A binder for the bacterial small ribosomal subunit protein uS8 faces a surface of mixed chemistry. The site is made largely of loops, where hydrophobic side chains and exposed backbone lie among acidic and basic residues, so covering one kind of group means approaching the others. Here a 63-residue helical minibinder is mutated against it. Every statement about binding is inferred from predicted structures, and nothing has been measured.

The target sequence is: MDTIANMLTIIRNGCMAKKSEVIVQYSKINEKIIDIFKKEGFILGYEKEMKDNHPVIKVKLGYDDKKRPIINSLIRVSKPGRRVYVKHAAIQPVKRGLGVAILSTSKGVMTDKEAIKNNIGGELLCKIW

The starting binder is: MTVEEGIKMIGKMTREEKIRFFMELAEAIKREKRKEGEEGKYNELLSQLKVLYRVAVLEIAND

Structure prediction before any mutation:
């Protein structure tokens, strides 16, 4: 199963349900994506925890004062059955530059802006705005 | 000031105040990003500014 897609669905559903936090499956790639979400201001924080002897990530979700989610959209792009790769020159802005794309590159998991700055392409994992 | 307090403050602003605050946030983000330098040190203030930036963008787009 696609553990990235599962995480994004849990976060998306949590935002729609106005939850303060959600629990997602731990993986190295999930943690790296969540760390970018935090650094880009889409979540308030996250903590790696153990639940029933299994690692999980607790993600703190954010809302404005009218209870609108800070995260407007989460799109899974590359999937195990159909991978999507882009060269740095082909990376397009997300939501006219207001959003972020996350790529898996040979230099690590990074944002579209970082990938362009480093002149490197990779697997386009997901988009957030 | 906490992120939660910042969100409440943004919610009390007029449209003109939100636009001005959004511009100030964008400039503050640029300055904090330069402070991270090439060492890539974690900058909690930058993360917090980005949260407030995301909230301000929501308010402007929906007003």
């Amino acid at each position: 199963m696609d553990t990235i897609a599962n995480m994004l669905t849990i976060i998306r559903n949590g935002c729609m349900a106005k939850k303060s936090e959600v629990i997602v499956q731990y993986s190295k790639i999930n943690e790296k994506i969540i760390d970018i979400f935090k650094k880009e201001g889409f979540i308030l924080g996250y903590e790696k925890e153990m639940k029933d002897n299994h690692p999980v990530i607790k993600v703190k979700l954010g809302y404005d004062d009218k209870k609108r989610p800070i995260i407007n959209s989460l799109i899974r792009v590359s999937k195990p059955g159909r991978r999507v790769y882009v060269k740095h020159a082909a990376i397009q802005p997300v939501k006219r530059g207001l959003g972020v794309a996350i790529l898996s590159t040979s230099k690590g998991v990074m944002t579209d802006k970082e990938a362009i700055k480093n002149n490197i392409g990779g697997e386009l994992l997901c988009k957030i705005w | 000031m906490t992120v939660e307090e910042g969100i409440k403050m943004i919610g009390k602003m007029t449209r003109e105040e939100k636009i001005r605050f959004f511009m100030e946030l964008a400039e503050a983000i640029k300055r904090e990003k330069r402070k991270e330098g090439e060492e890539g040190k974690y900058n909690e203030l930058l993360s917090q500014l980005k949260v407030l930036y995301r909230v301000a963008v929501l308010e402007i787009a929906n007003d």

Each mutant is made from the best design so far, called the template, and compared with it. Residues belong to the binder unless marked as the target's.

The first mutant combines S47W and R54V, both in helix 3. S47 grazes target K38, K39 and G41. R54 forms a salt bridge with target E40, hydrogen-bonds to the backbone of target E40 and L98, and packs against target G41, F42 and I70. By the model, the mutant is much less likely to bind, and it has no reliable pose. Valine cannot supply arginine's polar contacts and tryptophan may crowd the surface, so either could be responsible.

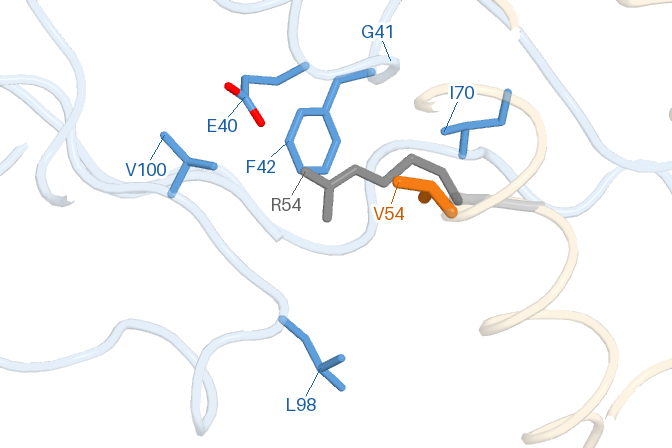
R54V overlaid on the template's pose near target E40, F42, I70 and L98, with the old side chain gray, the new one orange and target residues blue. Only one of the repeated predictions is pictured each time, with dashes for its possible hydrogen bonds; the text counts only contacts that most of the models share.

Y42F alters a loop residue with no steady target contact, while R54A trims the same arginine to a methyl group. Binding again becomes far less likely in the model, with no dependable placement. The loss of arginine's network is the plausible cause, although Y42F is not tested alone.

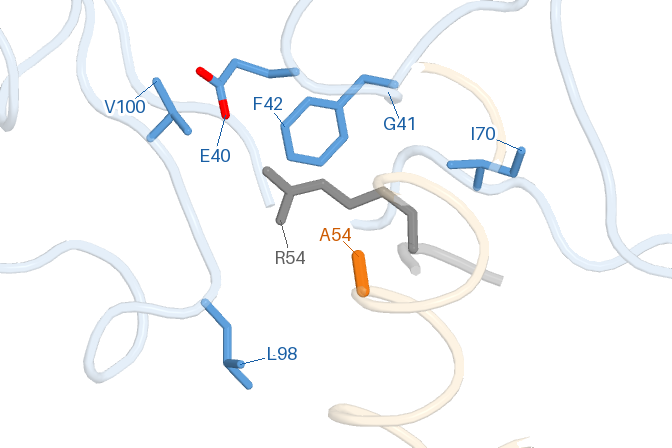
R54A overlaid on the template's pose near target E40, F42, I70 and L98.

I7G and V51A shorten two hydrophobic residues. I7, in helix 1, rests against target D64 and D65, and V51, in helix 3, against target G41 and L44. The model finds this mutant much less likely to bind and cannot place it with confidence. Both mutations remove packing surface, and glycine may also loosen helix 1.

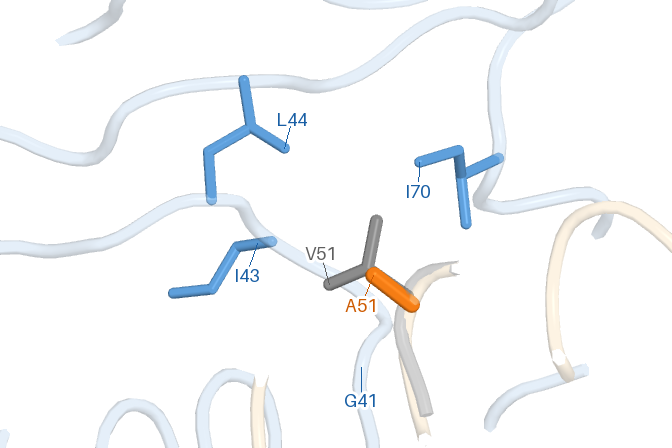
V51A with target G41, I43, L44 and I70.

E4A and K50E each alter a salt bridge partner: E4 in helix 1 pairs with target K60, and K50 in helix 3 pairs with and packs against target E40. The predicted likelihood of binding hardly moves, and the template is kept. A4 has no steady contact, while E50 packs against target K39 and E40 despite the latter's like charge. L58 shifts from target I70 to target R68, which also gains a salt bridge from D63. The original bridges appear dispensable, or else compensated.

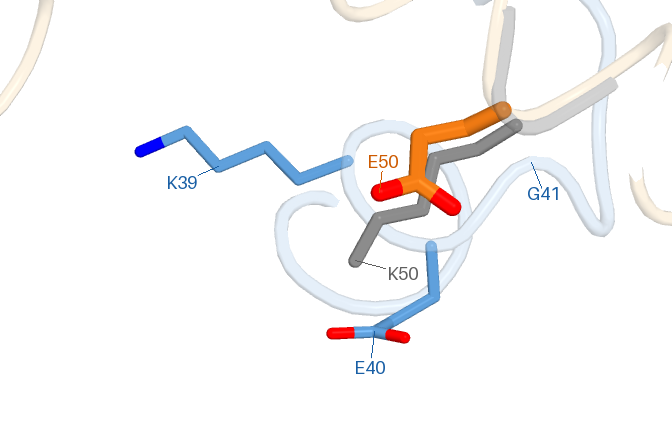
K50E with target K39, E40 and G41.

I7F enlarges the residue lying on target D64 and D65, and L58R replaces a helix 3 leucine that packs on target I70. This mutant is less likely to bind, by the model, and its pose is uncertain. Arginine would bring a positive charge to a hydrophobic contact near target R68, but the phenylalanine may also fit poorly.

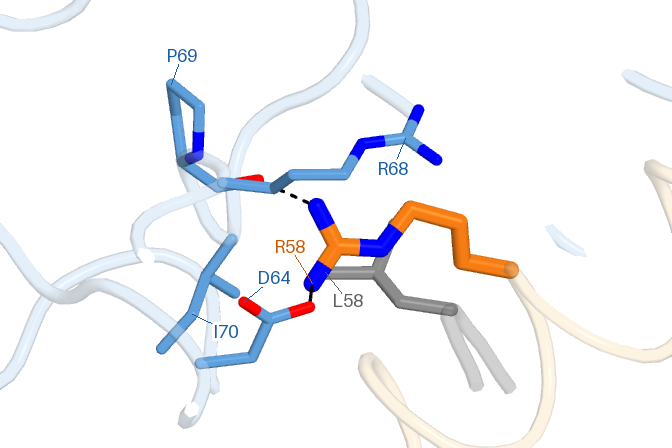
L58R with target D64, R68, P69 and I70.

R54F, made alone, puts an aromatic ring in place of the arginine that links target E40 and L98. The modelled chance of binding drops sharply, and no convincing pose emerges. A ring offers packing surface but no charge or conventional hydrogen-bond donor, which suggests that bulk cannot substitute for arginine's polar contacts.

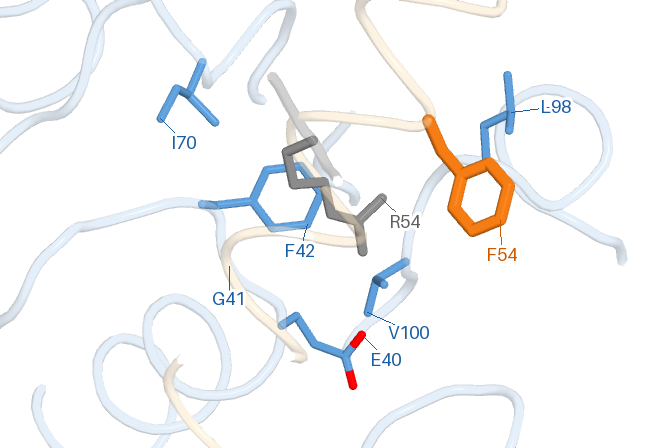
R54F overlaid on the template's pose near target E40, F42, I70 and L98.

K33E reverses a helix 2 charge that has no steady target contact, and S47A removes the hydroxyl from the serine skimming target K38, K39 and G41. The pair is predicted to be much less likely to bind, with no settled pose. Such sparse contacts do not explain the result.

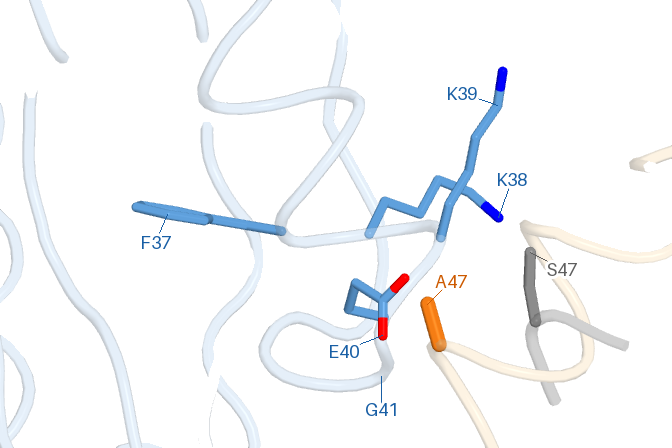
S47A overlaid on the template's pose near target K38, K39 and G41.

V51N makes the valine on target G41 and L44 polar, with little change in size. This alone leaves the binder far less likely to bind in the model, and without a trustworthy pose. An amide pressed against leucine probably gives up hydrogen bonds to water and gets none in return.

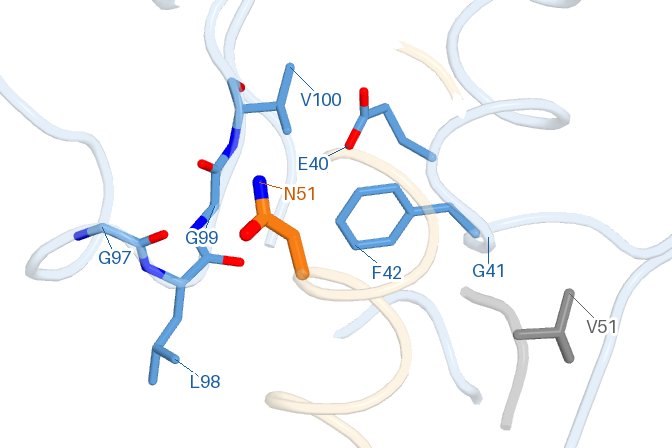
V51N overlaid on the template's pose near target G41, F42 and L98.

E44M replaces the helix 3 glutamate paired with target K38, and L58Q the leucine on target I70. The model rates binding as much less likely and leaves the pose unresolved. A salt bridge partner and a hydrophobic side chain disappear together, so their costs cannot be separated.

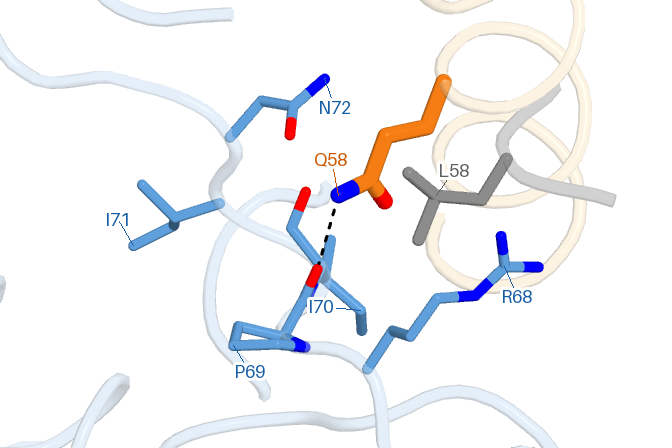
L58Q with target R68, P69, I70 and N72.

E59D shortens a helix 3 acid that bridges to target K66 and R68 while lying near the like-charged target D64. By the model, the mutant is about as likely to bind as the template, which stays. D59 keeps only the bridge to target R68, L58 gains packing on that arginine, and N62 hydrogen-bonds to target N72. Losing one attraction and one repulsion may roughly cancel.

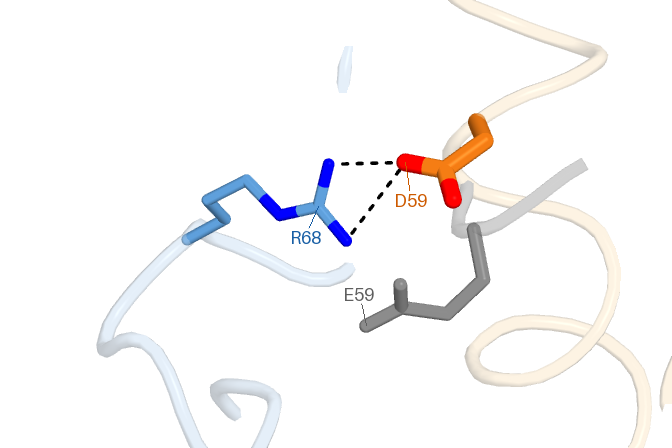
E59D beside target R68, with the old binder overlaid on the new pose.

S47A returns, still at the light contact with target K38, K39 and G41, now alongside L58I at the contact with target I70. The mutant is more likely to bind, by the model, and becomes the template. A47 touches as lightly as serine did, whereas I58 packs against target D64, R68 and I70. I60 gains contact with target L98, while the contacts of I7 with target D65 and E59 with target K66 are lost. Isoleucine's branching may suit this surface, and alanine may steady the helix, but neither mutation is isolated. Alanine's acceptance here casts suspicion on K33E in the earlier pair.

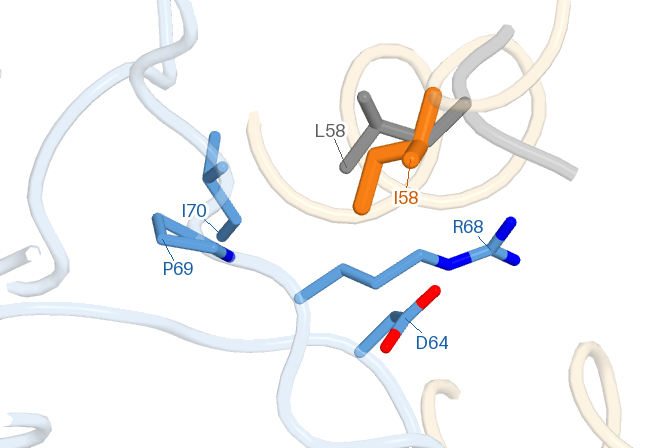
L58I with target D64, R68, P69 and I70.

K50R keeps the positive charge on the residue that pairs with and packs against target E40. Binding is much less likely according to the model, which finds no secure pose. Since glutamate was tolerated here on the earlier template, charge is a poor explanation. The broader guanidinium group may not fit, though the contacts do not establish this.

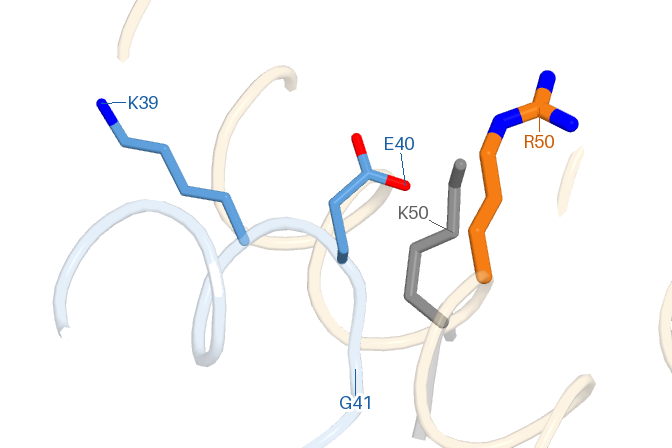
K50R overlaid on the template's pose near target K39, E40 and G41.

V51L and I60Y enlarge two helix 3 residues, the first lying on target G41 and L44 and the second on target L98. The mutant proves far less likely to bind in the model, and its placement is unreliable. Leucine may be too long for a close approach to the target's glycine, although the tyrosine could also interfere.

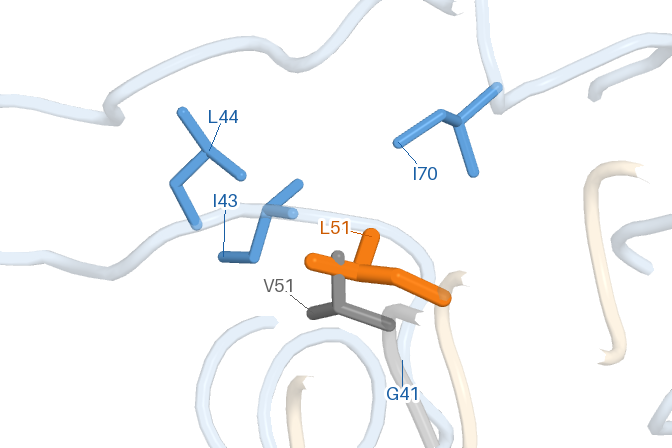
V51L with target G41, I43, L44 and I70.

I7T adds polarity at the contact with target D64, and R54E reverses the charge facing target E40. The predicted chance of binding falls steeply, with no clear pose. Glutamate would repel target E40 and could not donate hydrogen bonds to the backbone, consistent with the other replacements of R54. The share due to I7T is unknown.

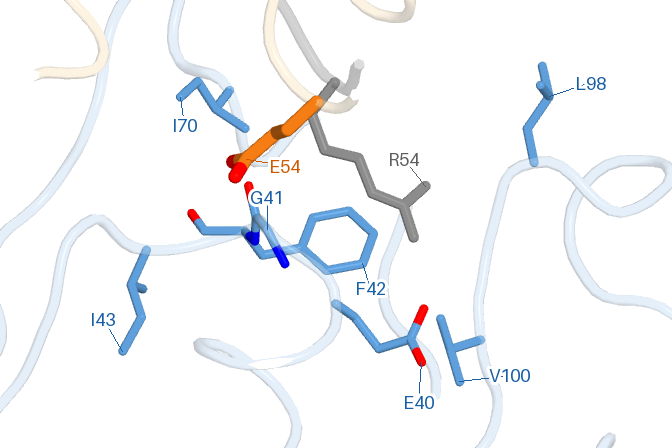
R54E overlaid on the template's pose near target E40, F42, I70 and L98.

D63F changes the binder's last residue, which only brushes target K95. The model makes this mutant much less likely to bind and yields no firm pose. So faint a contact does not account for that, although an acid may suit the basic residues nearby better than an exposed ring does.

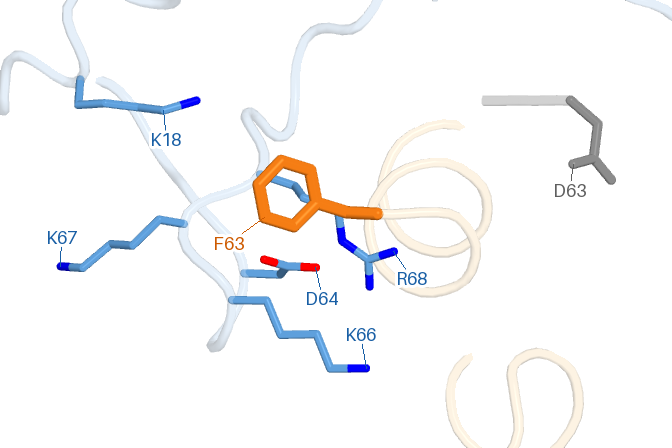
D63F overlaid on the template's pose near target D64, K66, K67 and R68.

R31E and G37E place two acids in helix 2, where neither original residue has a steady target contact. By the model, this mutant is much more likely to bind, and it is adopted as the template. E37 forms a salt bridge with target K117, while E31 makes no steady contact. Among other shifts, Y42 now packs on target K39, E59 lies near the like charge of target D64, and I60 leaves target L98. The new bridge is an attractive explanation, but replacing a helical glycine and making the binder more negative may both contribute.

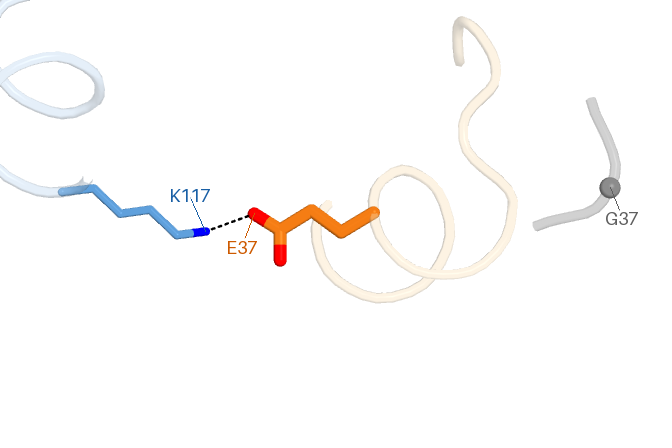
G37E beside target K117, with the old binder overlaid on the new pose.

V57Y enlarges a helix 3 valine that only just reaches target L98. The mutant is predicted to be more likely to bind and takes over as the template. Y57 packs against target L98, probably because its ring spans a gap that valine leaves open.

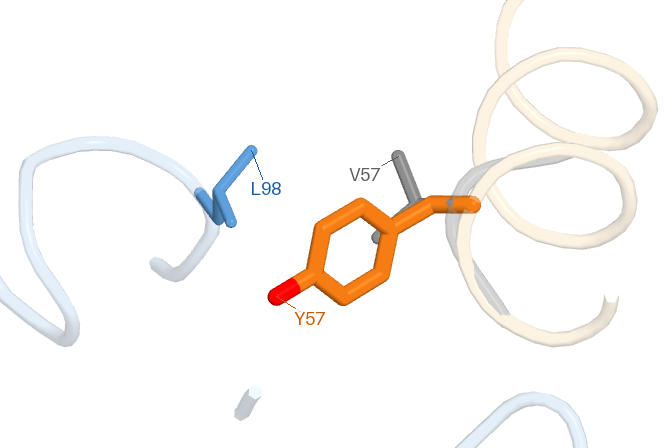
V57Y beside target L98.

This mutant is the best design overall, carrying R31E, G37E, S47A, V57Y and L58I. It is far more likely to bind than the starting design, by the model, and its interface is predicted with confidence.

The final sequence is: MTVEEGIKMIGKMTREEKIRFFMELAEAIKEEKRKEEEEGKYNELLAQLKVLYRVAYIEIAND

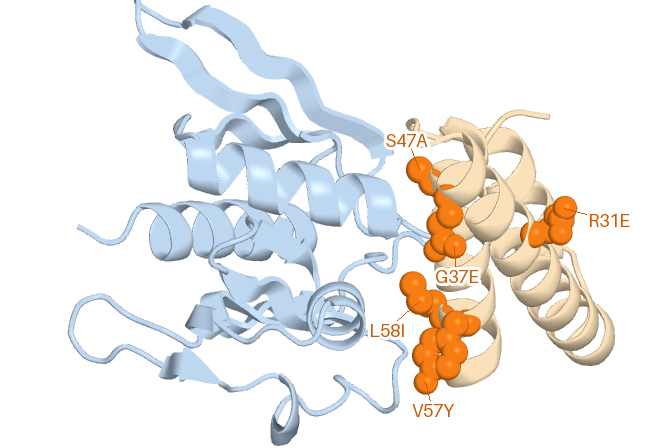
The final complex, with the target pale blue, the binder pale orange and the side chains that differ from the start as orange spheres.

Against this site, the predictions favor an interface carried by helix 3. Position 54 calls for arginine, which engages both the charge of target E40 and the neighboring backbone, and position 51 for a compact hydrophobic residue, valine, against target G41 and L44. Around them, the favored design has V55 and I58 on target I70, tyrosine at 57 on target L98, and a small residue at 47. Acids at 37, 44 and 59 meet target K117, K38 and R68, with aspartate also tolerated at 59.

The predictions argue most directly against phenylalanine at 54 or 63, asparagine at 51 and arginine at 50, each unfavorable on its own. Other replacements of R54 and V51, polar residues at 58, a large residue at 47 and changes to I7 also warrant caution, although that evidence comes only from paired mutations.